# Shaping a minibinder to a PucR helix-turn-helix domain

A surface that mixes aromatic rings with charged groups poses a chemical problem: a binder must cover the rings while repaying the polar groups for the water they lose. The target here, a PucR C-terminal helix-turn-helix domain-containing protein from Streptomyces, presents such a surface. The structures and binding effects below are computed, not measured, and may be mistaken.

Target sequence: MRASLGQARFALAAAGPEAPVRGVEQLDTLAELLAGVPREVRAVFGTRTLGALGEGMLRETLEVFLAHNCSWTRTAEALHLHVNTVHYRIERVETLTGRDLSRLDHKLDLYAALRCL

Starting binder: QSELEMRRMVKEAIRVFRRRSPDIKASDATLRRVARKAYREYKKKNAKVDMDEAIDHFMVLAFNGGYLNLDQ

Predicted complex (target, then binder):
């Protein structure tokens, strides 16, 4: 398999101070794929997808929730909160982002957006 | 002004609690007491009150702080 010029441009765009230039054969994760998107485009996507969700406890809660495969109990344990507090926070995340965290495609949008900041 | 803001927060906090915890029994008087405590604590640390953050603090007090003696 040969790398194309488009694939080479993508790999160069993914490179940065913390992530040296990689070949296109290193595009096996969502994070690696997103790193190839120009920073300006990533920022637009992240900002629009996260909406009014700013830095703070709600973003932390969303990150932990996604990291624990959307497990209410594991998220509550990780944050040292009651599960009903986690439910309240996730309800607020849904309101601020316009996303439904019971839907896989919406989870993927939010997960990707957090990696575009 | 502050009293009106607290009353609005307390009313909304109880609505949130009842929606999220339909099976947990706590009197309105108890919930109002805990919500007022949460508002006052939040206000001491934050010059501007964000209603949702104040309600979050209420949820933390109610469940993690044991102020409802959630019983059961």
């Amino acid at each position: 398999m040969r790398a194309s010029l488009g694939q080479a441009r993508f790999a160069l765009a993914a490179a940065g101070p913390e992530a040296p230039v990689r070949g296109v054969e290193q595009l096996d994760t969502l994070a690696e794929l997103l790193a190839g998107v120009p920073r300006e485009v990533r920022a637009v996507f992240g900002t629009r997808t996260l909406g009014a969700l700013g830095e703070g406890m709600l973003r932390e809660t969303l990150e932990v929730f996604l990291a624990h495969n959307c497990s209410w109990t594991r998220t509550a344990e990780a944050l040292h909160l009651h599960v009903n507090t986690v439910h309240y926070r996730i309800e607020r995340v849904e309101t601020l982002t316009g996303r439904d965290l019971s839907r896989l495609d919406h989870k993927l949008d939010l997960y990707a957006a957090l990696r575009c900041l | 002004q502050s009293e009106l803001e607290m009353r609005r927060m307390v009313k909304e906090a109880i609505r949130v609690f009842r929606r999220r915890s339909p099976d947990i029994k706590a009197s309105d008087a108890t919930l109002r007491r805990v919500a007022r405590k949460a508002y006052r604590e939040y206000k001491k640390k934050n010059a501007k009150v964000d209603m949702d953050e104040a309600i979050d603090h209420f949820m933390v007090l109610a469940f993690n702080g044991g102020y409802l003696n959630l019983d059961q």

The binder's first helix faces target His87, Tyr88 and Glu91, and the following loop reaches Asn84. Its third helix runs past target Arg92, Met57 and Arg89 to the loop containing His80, Leu81 and His82. All mutations are in the 72-residue binder, and residues numbered 80 or above belong to the target. Each design is built from the running best and compared with it.

## Design 1: Val16 to Asn, Asp52 to Glu

This pair is predicted to be deleterious. Glu52 keeps the salt bridge to Arg92 and adds a hydrogen bond to Tyr88, but binder Arg20 loses its hydrogen bond to His87. Asn16 also sets a polar amide against Tyr88, possibly at a desolvation cost. The starting binder remains the running best.

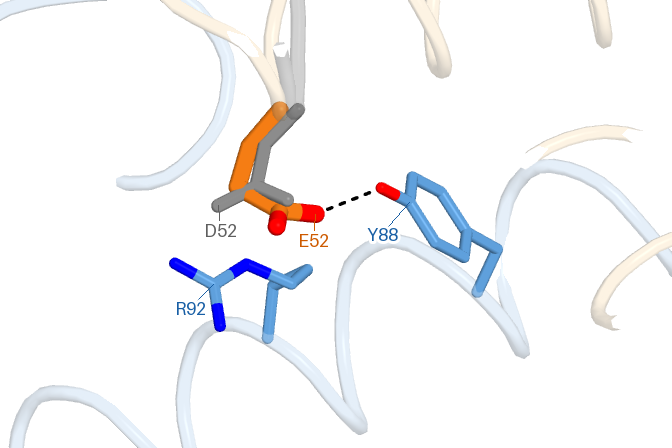
Asp52 to Glu, with the old side chain gray, the new one orange, and target Tyr88 and Arg92 blue. Here and below, any dashes link polar atoms that lie close in one sampled model; the text goes by what most predictions agree on, which may be fewer bonds.

## Design 2: Val16 to Ala, Arg20 to Phe, Phe63 to Leu

The predicted effect is beneficial, and all three mutations are carried forward. In the first helix, Arg20 touched and hydrogen-bonded to His87; Phe20 lies against His87, Tyr88 and Glu91, while its backbone bonds to Asn84. Ala16 still touches Tyr88, and Leu63 keeps His82 but leaves Asn84. The broader coverage by the ring may help, though this design cannot apportion credit.

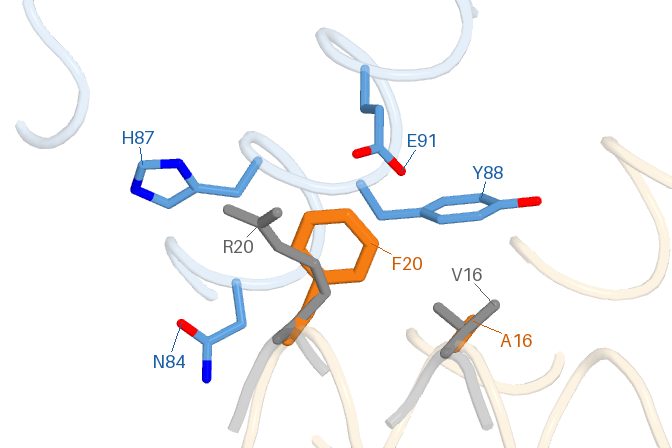
Arg20 to Phe and Val16 to Ala, with target Asn84, His87, Tyr88 and Glu91.

## Design 3: Phe20 to Leu, Glu53 to Ala, Leu63 to Phe

Together these are predicted to be deleterious. Leu20 rests on Asn84 and Tyr88 but misses His87 and Glu91, and Ala53 only grazes target Met57. Phe63 regains Asn84, apparently without compensating.

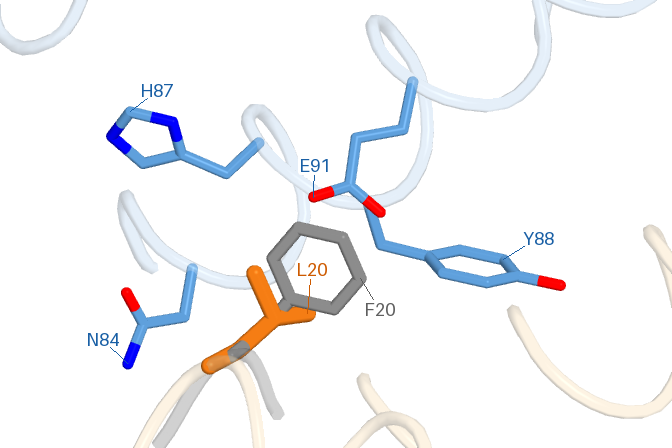
Phe20 to Leu, with target Asn84, His87, Tyr88 and Glu91.

## Design 4: Phe20 to Arg, Leu63 to Phe

Restoring both original residues is predicted to be strongly deleterious. Arg20 recovers its hydrogen bond to His87 but gives up Tyr88, Glu91 and Asn84, while Phe63 adds Asn84. Ala16 alone therefore seems insufficient to explain the earlier gain.

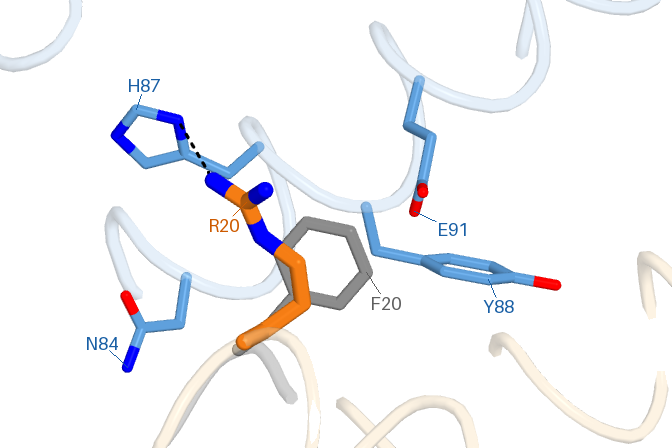
Phe20 to Arg, with target Asn84, His87, Tyr88 and Glu91.

## Design 5: Ser21 to Val

This single loop mutation is predicted to be strongly deleterious. The serine hydrogen-bonded to Asn84, whereas valine, which has no hydroxyl, scarcely reaches it. Losing that polar partnership is the likely cause.

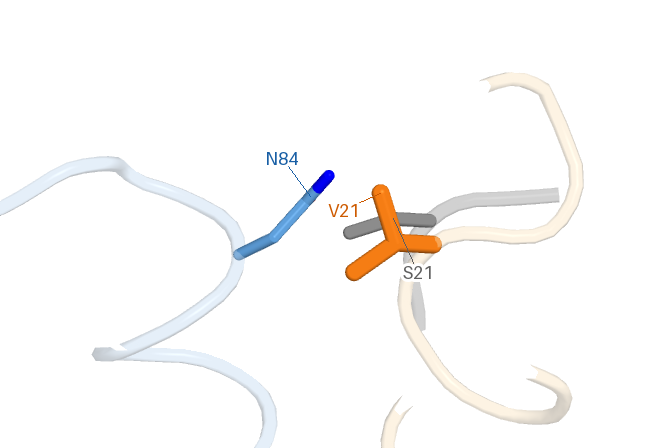
Ser21 to Val beside target Asn84.

## Design 6: Phe20 to Arg, Asp56 to Ser, Asn64 to Asp

A strongly deleterious effect is predicted, even though Arg20 forms a salt bridge with Glu91. Ser56 replaces a salt bridge to Arg89 with a hydrogen bond and leaves target Met57. Asp64 keeps the bond to the His82 backbone but loses the one to His80, perhaps because a carboxylate cannot donate hydrogen bonds.

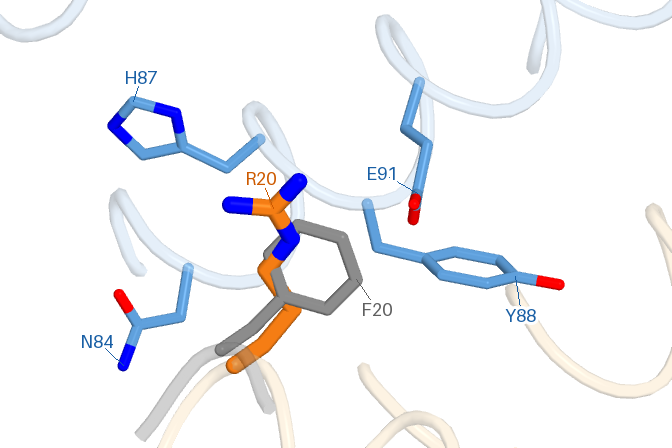
Phe20 to Arg, with target Asn84, His87, Tyr88 and Glu91.

## Design 7: Phe20 to Tyr, Met59 to Arg

These mutations are predicted to be strongly deleterious, and the binder's placement is too uncertain to read new contacts. Met59, in the third helix, lay against Thr85, where a charge could be costly to bury. The added hydroxyl at position 20 may also contribute.

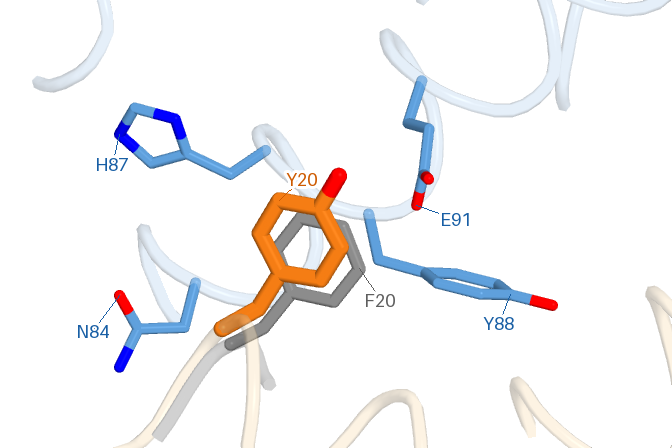
Phe20 to Tyr, with target Asn84, His87, Tyr88 and Glu91.

## Design 8: Arg19 to Lys, Leu63 to Phe

The prediction for this pair is deleterious. Lys19, in the first helix, preserves the salt bridge to Glu91. Phe63 adds Asn84, but neighboring Asn64 loses contact with Leu81, so the larger ring may disturb the fit along the target loop.

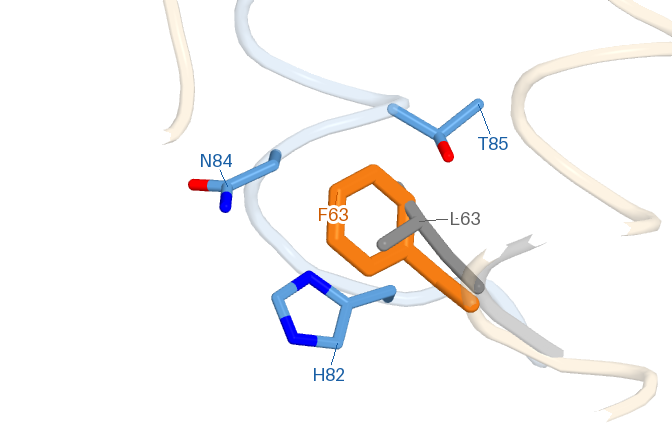
Leu63 to Phe, with target His82, Asn84 and Thr85.

## Design 9: Phe20 to Arg

By itself, this mutation is predicted to be strongly deleterious. Arg20 bonds to His87 and keeps the backbone bond to Asn84, but abandons Tyr88 and Glu91. With the change isolated, phenylalanine is clearly favored, probably because its rigid, nonpolar face covers this patch better than a flexible, charged chain.

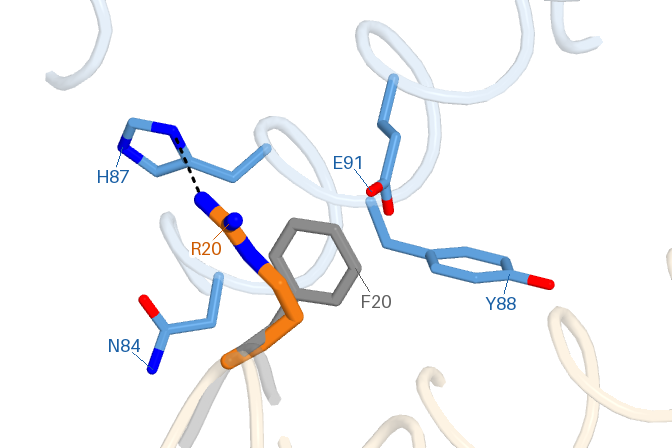
Phe20 to Arg, with target Asn84, His87, Tyr88 and Glu91.

## Design 10: Arg19 to Tyr, Glu53 to Met, Ile55 to Phe

The combination is predicted to be strongly deleterious. Tyr19 forfeits the Glu91 salt bridge, while Met53 and Phe55 keep their contacts with target Met57 and Tyr88, respectively. Binder Ala16 loses Tyr88, which could reflect crowding by Phe55.

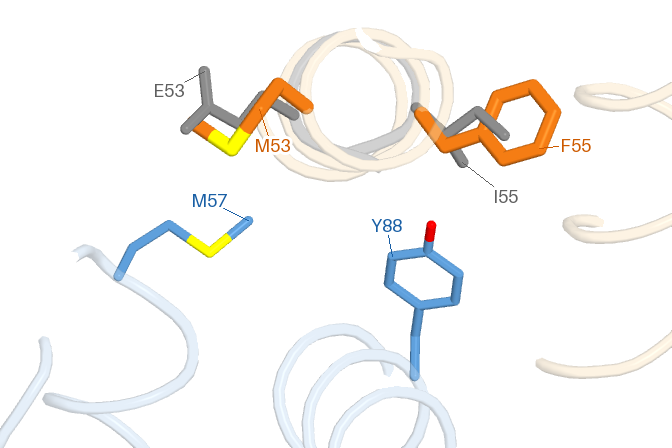
Glu53 to Met and Ile55 to Phe, with target Met57 and Tyr88.

## Design 11: Asp56 to Ser

Alone, this third-helix mutation is predicted to be beneficial, and it joins the running best. Serine trades the Arg89 salt bridge for a hydrogen bond and touches Tyr88 instead of target Met57. Binder Glu53 now bonds to the backbone of target Met57 and Leu58, although Asp52 lies less closely against Arg92. A small, neutral residue may let the helix settle better, and the decline in design 6 probably came from its other mutations.

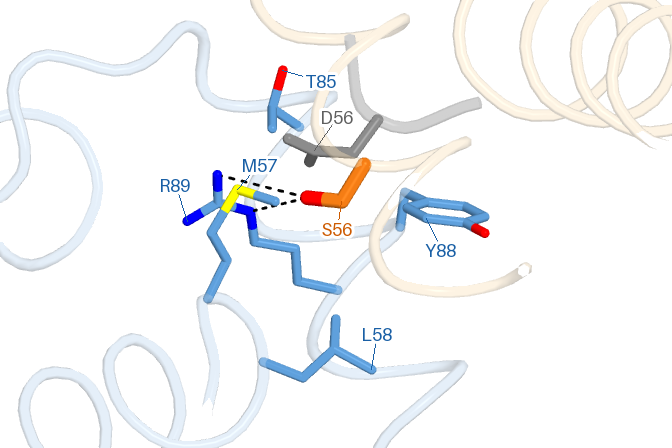
Asp56 to Ser, with target Met57, Tyr88 and Arg89.

## Design 12: Ile24 to Asn, Asp52 to Met, His57 to Met

Here the predicted effect is strongly deleterious. Met52 lies against Arg92 and Leu96 but cannot form the aspartate's salt bridge, a plausible cost. Binder positions 24 and 57, already marginal, lose their light contacts with the target.

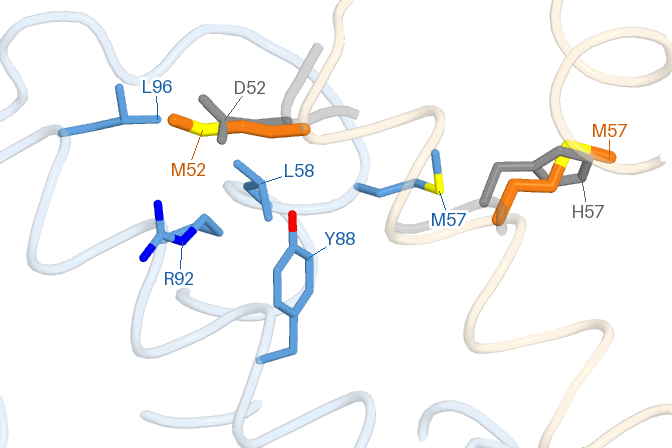
Asp52 to Met and His57 to Met, with target Met57, Arg92 and Leu96.

## Design 13: Phe20 to Arg, Leu63 to Phe, Gly66 to Asp

The three are predicted to be strongly deleterious. Arg20 pairs with Glu91 but leaves Tyr88, and both binder positions 20 and 21 lose their bonds to Asn84. Phe63 keeps the leucine's partners, Asn64 loses Leu81, and Asp66 makes no lasting target contact. Again, a salt bridge appears not to replace the ring.

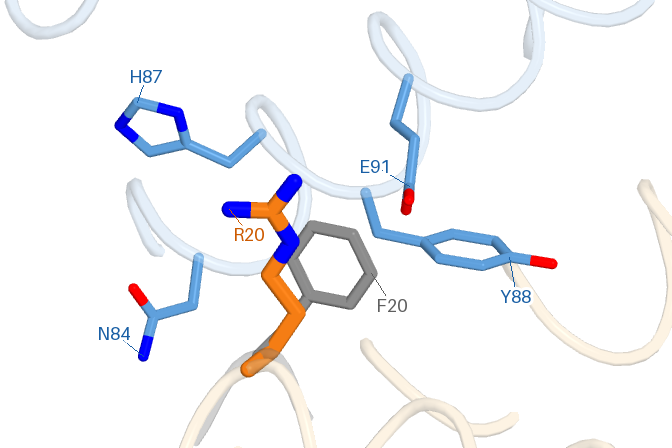
Phe20 to Arg, with target Asn84, His87, Tyr88 and Glu91.

## Design 14: Ala13 to Gly

This mutation is predicted to be neutral and is not retained. Neither residue makes steady contact with the target, and glycine's usual cost to a helix is not apparent.

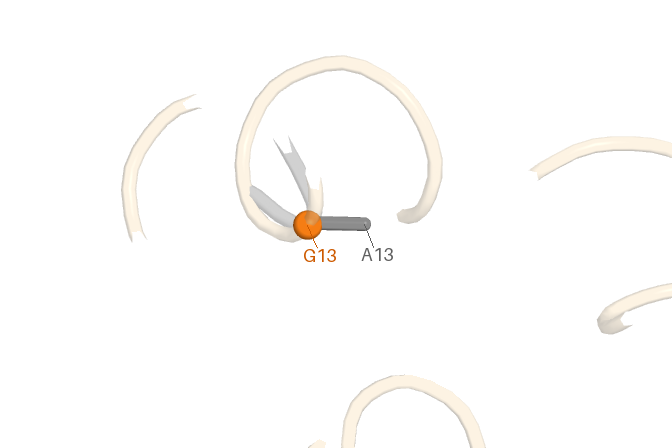
Ala13 to Gly, with no target residue near enough to draw.

## Design 15: Arg19 to Lys, Val60 to Ile

Predicted to be beneficial, this pair gives a new running best. Lys19 keeps the Glu91 salt bridge. In the third helix, Val60 only brushed Leu81, Thr85 and Arg89; the longer Ile60 settles against Leu81. Binder Asp52 gains packing with target Leu58 and Arg92, while Glu53 loses its recent backbone bonds. Better nonpolar contact is a plausible explanation, but neither mutation is isolated.

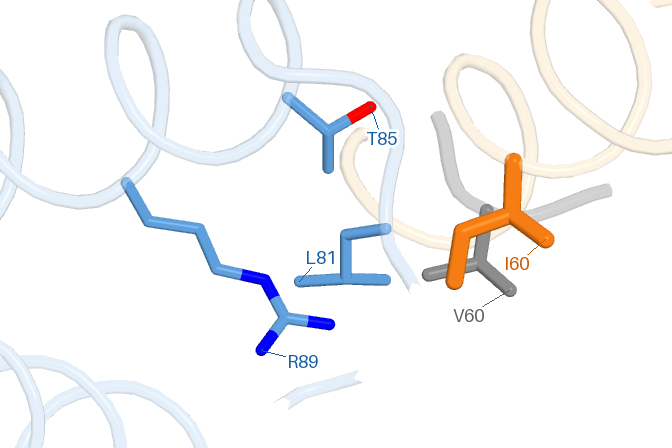
Val60 to Ile, with target Leu81, Thr85 and Arg89.

## Design 16: Glu53 to Asp, Ile55 to Thr, Leu63 to Lys

This set is predicted to be strongly deleterious. The positions keep their respective target partners, Met57, Tyr88 and His82, but offer shorter or more polar side chains. Binder Asn64 loses its hold on the target loop, which may outweigh a new salt bridge from binder Arg15 to Glu91.

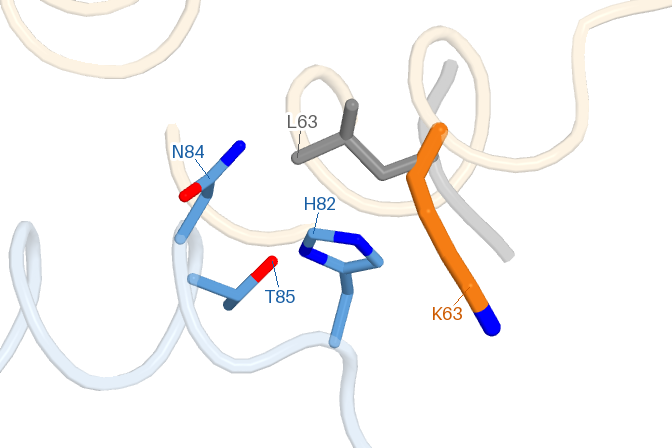
Leu63 to Lys, with target His82, Asn84 and Thr85.

## Design 17: Lys19 to Phe

The predicted effect is neutral, and Lys19 stays. Phe19 loses the Glu91 salt bridge and finds no steady partner, while binder Ser56 gains contact with Tyr88. That bridge therefore seems dispensable, perhaps because water competes for its charges.

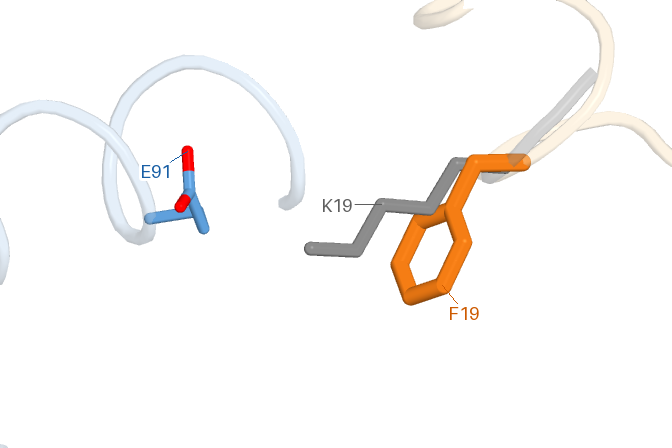
Lys19 to Phe near target Glu91.

## Design 18: Asn64 to Val

Valine here is predicted to be deleterious. It lies against Leu81 and His82 but cannot reproduce the amide's hydrogen bonds to the His80 and His82 backbone. Nonpolar contact appears to be a poor substitute for them.

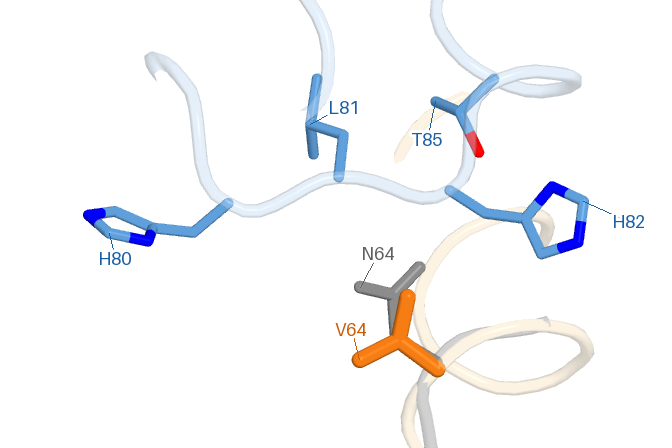
Asn64 to Val, with target His80, Leu81, His82 and Thr85.

## What this target wants from a binder

The best overall is design 15, with a confidently modelled interface and a large predicted improvement over the start. It carries Val16 to Ala, Arg19 to Lys, Arg20 to Phe, Asp56 to Ser, Val60 to Ile and Phe63 to Leu.

Final binder: QSELEMRRMVKEAIRAFRKFSPDIKASDATLRRVARKAYREYKKKNAKVDMDEAISHFMILALNGGYLNLDQ

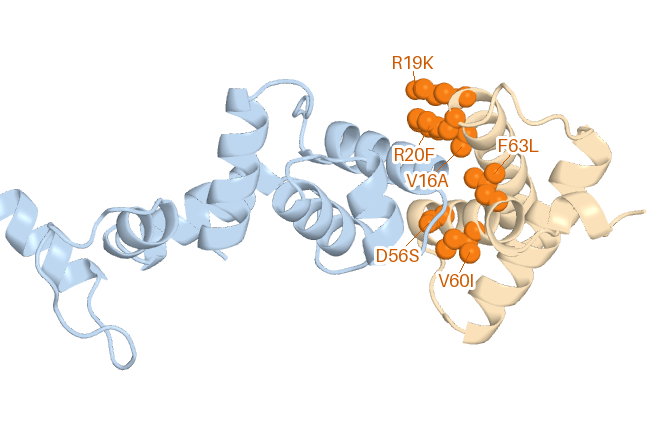
The final complex, with the target pale blue, the binder pale orange and the mutated side chains as orange spheres.

Single mutations give the clearest guidance. The predictions favor phenylalanine at binder position 20 to cover His87, Tyr88 and Glu91, serine at 21 to bond with Asn84, small neutral serine at 56 beside Arg89, and asparagine at 64 to engage the target loop's backbone. Position 19 appears not to need its charge.

Combined mutations suggest, less firmly, keeping nonpolar Ala16 and Ile55 against Tyr88, Met59 against Thr85, Ile60 against Leu81 and Leu63 against His82, with an acid at 52 for Arg92. The predictions disfavor arginine at 20, valine at 21 or 64, and, tentatively, added bulk or polarity at 55 and 63 or a charge at 59.